Mutating a nanobody against a YopX domain protein

The target is the YopX protein domain-containing protein from Helcococcus ovis.

Target sequence: MNIILCLSKNKGFTFFNQRQSFDRNMIFDMIMHVNNRKLYISNYTKKLFDNLEINLENIFVLDKHNKEQIGEDDFIFIEKKEELIFFENAPKEIVVYNWNREYPTDYYFEFDFSDYLKIKEECIVGNSHEEITKIVYKK

Starting nanobody, numbered sequentially along the chain: EVQLVESGGGVVQPGGSLRLSCVASRITYPLILMAWYRQTPGNQRDWLATINIVRMKVYADSVKGRFTVSRDNAKNTVYLQMNSLRPEDTALYYCRDEDNDYWGQGTLVTVSS

Predicted structure:
């Protein structure tokens, strides 16, 4: 399975246990990156997607009781620390969207990428952000 | 029933270091998501750090840069390395199995001169 997450410049991803930001162009890029593969999102993320009127056949809601349904090539988009429960094995691909800003942060993400190769780093022009950095790591 | 036992607490001077261990036993399932918390008398337990079985880590702002969570999956053990300890770090420290909501009994850390 594969992971997608958003981080601030200082590797934070929440403040008051809420997402620090979102961007419609970043979400569209994520959807295009996943392509026809399955994208799993939390109920928290589903609410954002509903407000943005995003409803695609390849988007599924995470279910703690059905973790085995998540396939080897599927993506999980995480926004909160509790969602790390879905990773029983090291992800094959890690996609990081960096806001390129320092946001107020209560929770900081850390992972050792030494077993991964950075295969892509590109700039995305955001809807509400001048520049979002997309980094793709593969095992 | 899983049993979590913390150890490594003690008395240390400000600026000192301690390493806490959380040993899990009676396990019938993998420990996917483990965390450290602390509690002072009369207060709620404060979350400090989380680590999943593939060593993705999340830290609270209060401990980032000073505390390091790690794990040895072969020993079913989670660690908390605490550096640059301050008097406000004085607390009872707990590990928790976040998936199944089991807590250890805690280990006391006292930071004082």
């Amino acid at each position: 399975m594969n992971i997608i997450l958003c981080l601030s410049k200082n590797k934070g991803f929440t403040f008051f246990n809420q997402r620090q930001s979102f961007d419609r162009n970043m979400i569209f890029d994520m959807i295009m990156h996943v392509n026809n593969r399955k994208l799993y999102i939390s109920n928290y993320t589903k609410k954002l997607f509903d407000n943005l009127e995003i409803n695609l056949e390849n988007i599924f809601v995470l279910d703690k009781h059905n973790k085995e349904q998540i396939g080897e090539d599927d993506f999980i988009f995480i926004e909160k620390k509790e969602e790390l429960i879905f990773f029983e094995n090291a992800p094959k691909e890690i996609v990081v969207y960096n806001w390129n800003r320092e946001y107020p942060t209560d929770y900081y993400f850390e992972f050792d990428f030494s077993d991964y190769l950075k295969i892509k780093e590109e700039c995305i022009v955001g809807n509400s952000h001048e520049e979002i950095t997309k980094i793709v790591y593969k095992k | 029933e899983v049993q979590l036992v913390e150890s490594g607490g003690g008395v240390v001077q400000p600026g000192g270091s301690l390493r806490l261990s959380c040993v899990a036993s009676r396990i019938t399932y993998p420990l996917i998501l483990m965390a450290w918390y602390r509690q002072t008398p009369g207060n709620q337990r404060d979350w400090l750090a989380t680590i999943n079985i593939v060593r993705m880590k999340v830290y609270a702002d209060s401990v980032k840069g000073r505390f390091t969570v790690s794990r040895d999956n072969a020993k079913n053990t989670v660690y908390l390395q605490m550096n640059s300890l301050r008097p406000e770090d004085t607390a009872l420290y707990y590990c928790r199995d976040e998936d199944n909501d089991y807590w250890g009994q805690g280990t006391l850390v006292t930071v004082s001169s």

All structures and binding effects here are predicted by computation, not measured at the bench.

1. The starting design is the first incumbent, the design to beat. Its K57, in CDR2, lies against target E110 and shares a backbone hydrogen bond with it. True or false: K57A would boost predicted affinity? False; it goes down. Alanine keeps the hydrogen bond but loses the packing, which suggests that the long lysine side chain contributes.

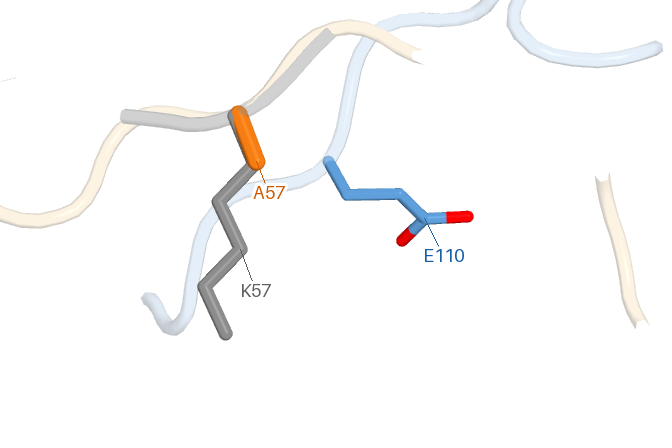
K57A beside target E110, with the old side chain gray, the new one orange and the target blue. Each close-up shows one of several predicted models, with close polar atoms joined by dashes; the text goes by what most predictions agree on, which may be fewer bonds.

2. Binder M56 sits among the nonpolar target residues I3, L84, F87, P91, F109 and F111, while binder Y59 hydrogen-bonds to target E110 and the Y108 backbone. Would M56L/Y59F be expected to bind better or worse than the incumbent? Worse. Leucine no longer reaches target I3 or P91, and phenylalanine lacks the hydroxyl for bonding to E110. Either loss could be responsible.

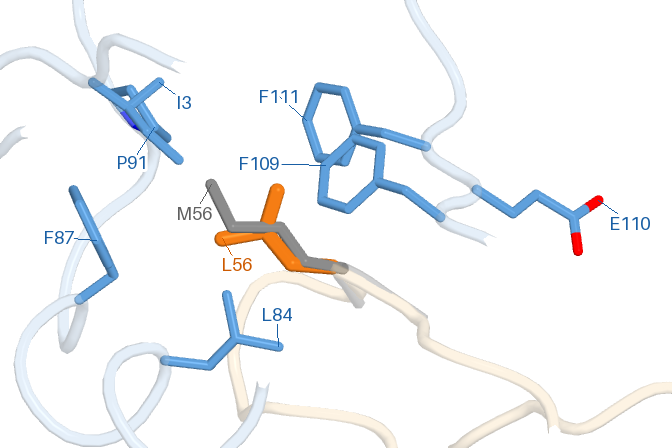
M56L among target I3, L84, F87, P91, F109 and F111.

3. Does K57E, which replaces the lysine lying against target E110, strengthen predicted binding? No, it gets far weaker. The variant has no reliable modelled placement, so its contacts are unknown. Repulsion between the new glutamate and E110 would plausibly explain why it fares worse than alanine.

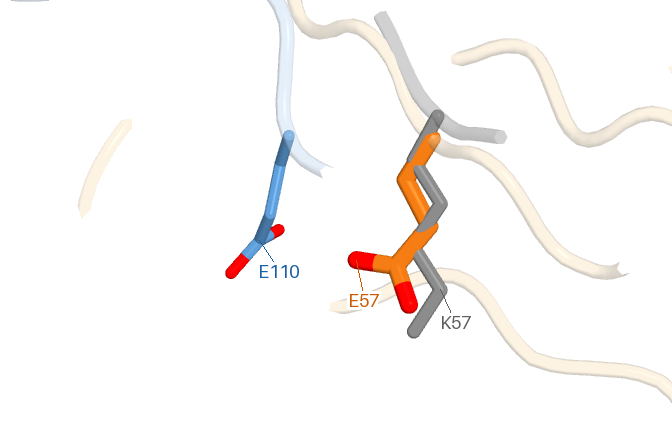
K57E laid onto the incumbent's pose, beside target E110.

4. Binder L33, in CDR1, touches target E82, L84 and I85, while binder R55 only grazes target E110 and F111. How would predicted binding shift with L33F/R55A? It would likely weaken greatly. Both positions keep their neighbours, and binder N52 loses its packing with target L84. These small differences do not explain so large a drop.

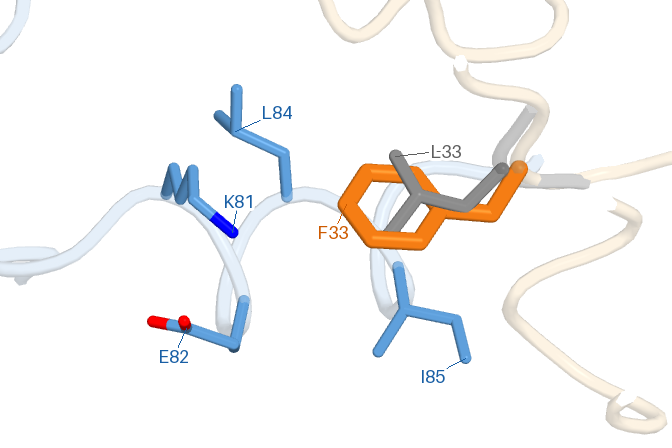
L33F with target K81, E82, L84 and I85.

5. Binder K57 pairs with the backbone of target E110, and binder V58 rests on target K81 and Y107. True or false: K57E/V58P would raise computed affinity? False; it falls steeply, and no dependable pose emerges. Proline may distort the backbone pairing, but K57E is very damaging alone, so the proline's own effect is unknown.

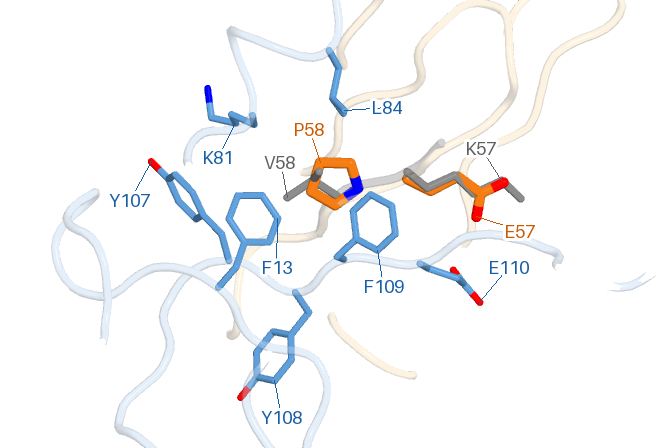
K57E/V58P laid onto the incumbent's pose, near target K81, Y107 and E110.

6. Binder T50 hardly reaches target K81, and binder M56 occupies the nonpolar pocket around target F87, F109 and F111. Is T50D/M56F predicted to bind better or worse than the incumbent? Better, and it becomes the new incumbent. D50 forms a salt bridge with K81, while F56 keeps all of methionine's partners and adds target I78 and I94. Charge pairing and a fuller pocket are both plausible causes, and this step cannot separate them.

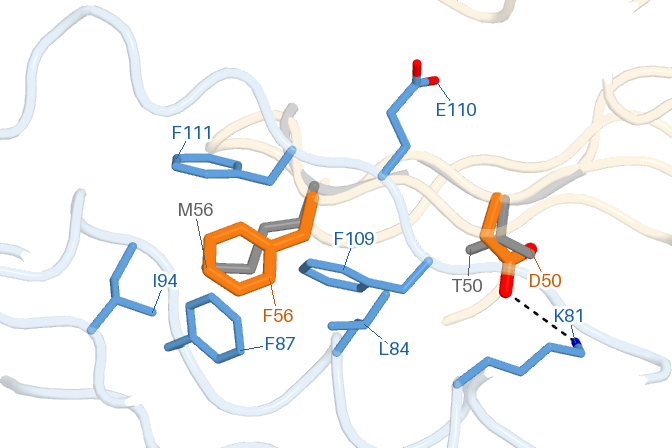
T50D/M56F with target K81, L84, F87, I94, F109 and F111.

7. Binder I53 leans on target E88, and binder Y59 bonds with target Y108 and E110. Does I53N/Y59G strengthen modelled binding? No, it becomes much weaker, and the variant cannot be placed with confidence. Glycine removes the tyrosine ring and may loosen the backbone that pairs with the target's strand, though I53N could share the blame.

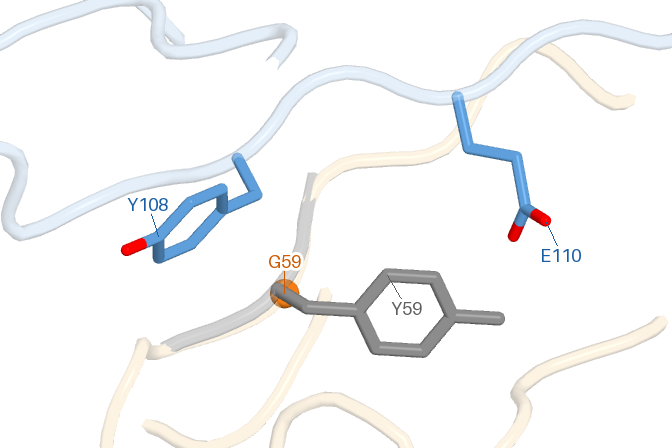
Y59G laid onto the incumbent's pose, beside target Y108 and E110.

8. In the incumbent, L33 covers target L84 and I85, and I53 meets target E88. How would predicted binding shift with L33N/I53P? It would likely weaken sharply. P53 still meets E88, but N33 only brushes target K81, L84 and I85. A small polar side chain probably covers this nonpolar helix surface poorly, and proline may also strain CDR2.

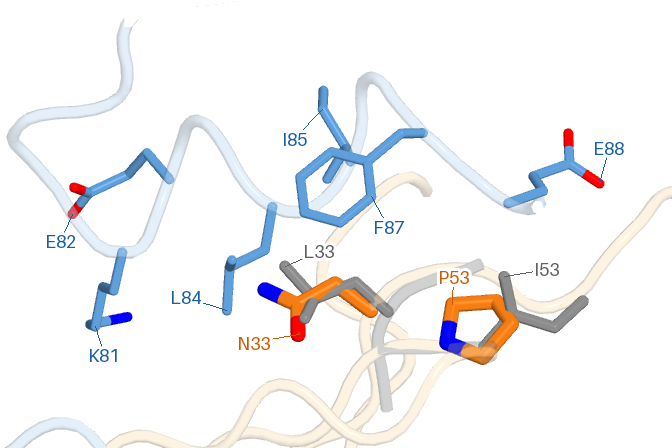
L33N/I53P with target K81, L84, I85 and E88.

9. Binder F56 fills the nonpolar pocket, and binder V58 touches target F13, K81 and Y107. True or false: F56L/V58I would boost predicted affinity? False; it drops a long way. I58 gains target L84 and F109, but L56 gives up target I3, I78, P91 and I94. The emptier pocket is the likelier cause, in line with step 2, although neither step tests L56 alone.

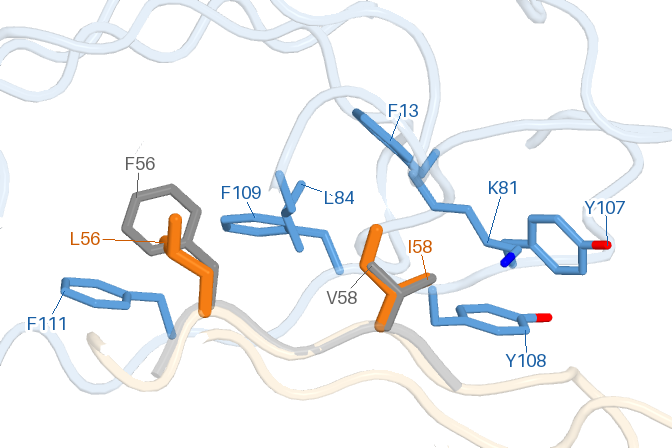
F56L/V58I with target F13, K81, L84, Y107, F109 and F111.

10. Would V58L, replacing only the valine beside target F13, K81 and Y107, be expected to bind better or worse than the incumbent? Better, so it is carried forward with T50D/M56F. Leucine keeps those neighbours and extends to target L84 and F109. Binder E98 gains a salt bridge with target K81, while binder D61 loses a backbone hydrogen bond to target D106. The longer side chain probably fills space that valine leaves open.

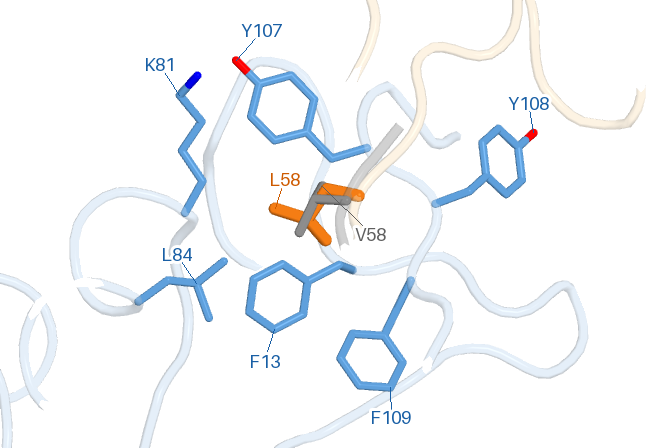
V58L among target F13, K81, L84, Y107 and F109.

11. Binder P30, in CDR1, makes only glancing contact with target E88. Does P30L strengthen computed binding? No, it stays about the same, and the incumbent keeps its proline. Leucine also scarcely reaches E88, so the extra nonpolar bulk seems to have little to rest against.

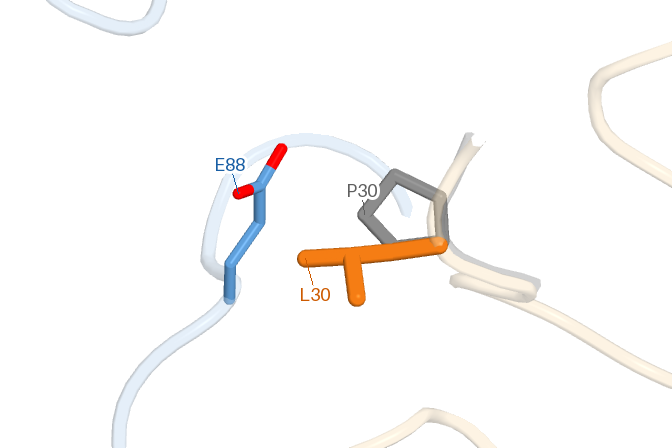
P30L near target E88.

12. Binder I32 contacts target I85 and E88, and binder L33 lies over target L84 and I85. How would predicted binding respond to I32M/L33Y? It would likely weaken a great deal. M32 loses I85, and Y33 adds contact with target K81, which loses its packing with binder D50 and its salt bridge with binder E98. The ring may disturb that charged cluster, but the methionine could also be costly.

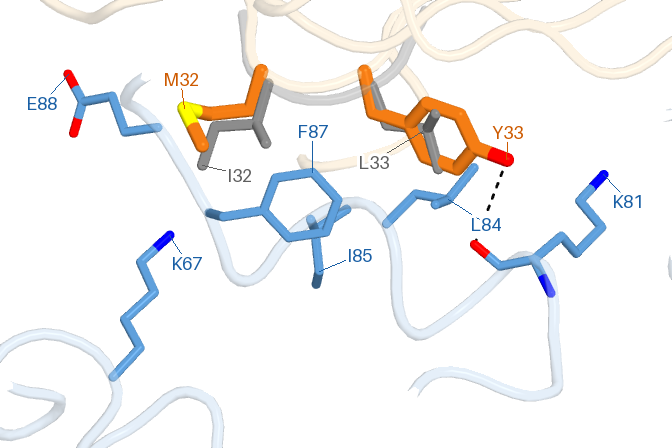
I32M/L33Y with target K81, L84, I85 and E88.

13. Binder I32 and I53 both touch target E88, and I32 also meets target I85. True or false: I32L/I53R would raise modelled affinity? True, it goes up, and both mutations join the incumbent. The new residues keep the same partners, and binder N52 regains its packing with target L84. Arginine may suit the negative charge of E88, but no salt bridge appears, and the contacts do not show which mutation helps.

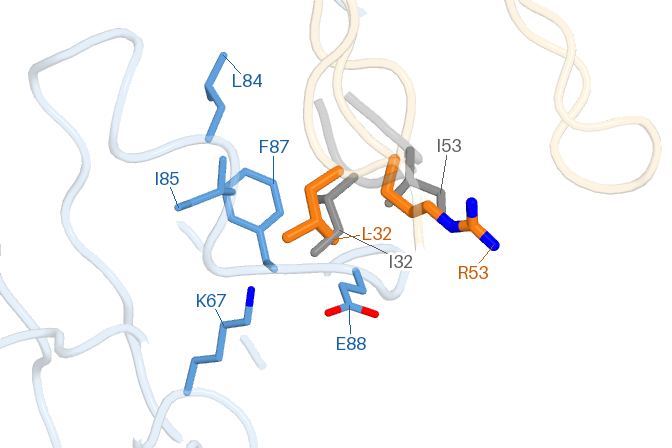
I32L/I53R with target L84, I85, F87 and E88.

14. Binder P30 is at the edge of contact with target E88, while binder L58 nestles among target F13, K81, L84, Y107 and F109. Is P30K/L58W predicted to bind better or worse than the incumbent? Worse. K30 gains a salt bridge with E88, but W58 trades target K81 for Y108, and binder D50 loses its packing with K81. The bulky ring may disrupt this site by more than the new charge pair can repay.

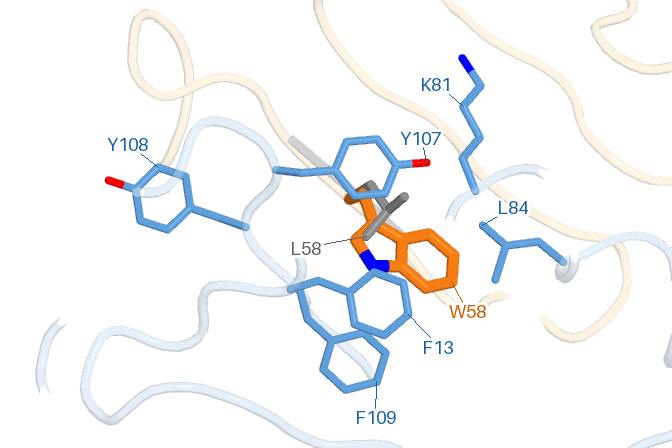
L58W with target F13, K81, L84, Y107, Y108 and F109.

15. Does L58Y, replacing the same leucine between target K81 and its nonpolar neighbours, strengthen predicted binding? No, it gets weaker. Like tryptophan, tyrosine loses K81, and binder D50 comes to rest against target Y107. Binder F56 also loses touch with target L84 and P91. With only one mutation involved, this is firmer evidence that an aromatic ring is too bulky at position 58.

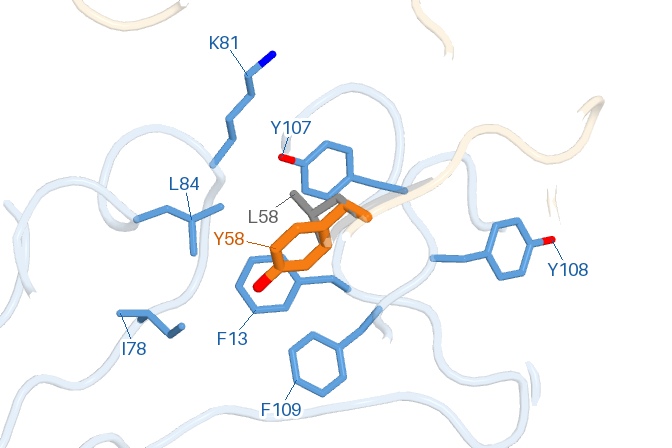
L58Y with target F13, I78, K81, L84, Y107 and F109.

The best design overall carries I32L/T50D/I53R/M56F/V58L. It is predicted to bind far better than the starting nanobody, and its interface is modelled with confidence.

Final sequence: EVQLVESGGGVVQPGGSLRLSCVASRITYPLLLMAWYRQTPGNQRDWLADINRVRFKLYADSVKGRFTVSRDNAKNTVYLQMNSLRPEDTALYYCRDEDNDYWGQGTLVTVSS

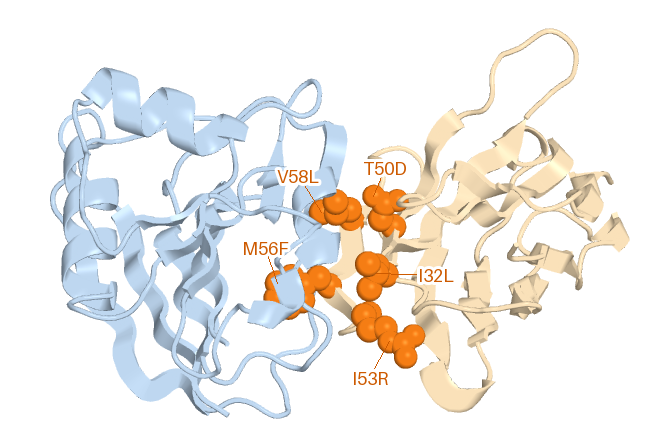
The final complex, with the target pale blue, the binder pale orange and the side chains that differ from the start as orange spheres.

Against this target, the predictions favor an interface led by CDR2, with nonpolar side chains sized to their sites. At binder position 56, phenylalanine reaches the most of the pocket around target I78, F87, I94, F109 and F111, and both variants with leucine there fare worse. At position 58, leucine beats both the smaller valine and the larger tyrosine. Alongside them, binder K57 and Y59 pair with the target backbone at E110 and Y108 and are best retained. Above all, the predictions argue against glutamate at 57.

Around the target's helix, they favor acidic binder residues, D50 and E98, beside target K81, with binder L32 and L33 covering the L84 and I85 surface and binder R53 near target E88. The support for L32, D50, R53 and F56 comes from paired mutations, so their separate contributions remain uncertain. The same caution applies to the other choices to avoid: an aromatic or small polar residue at 33, proline at 53 or 58, tryptophan at 58 and glycine at 59.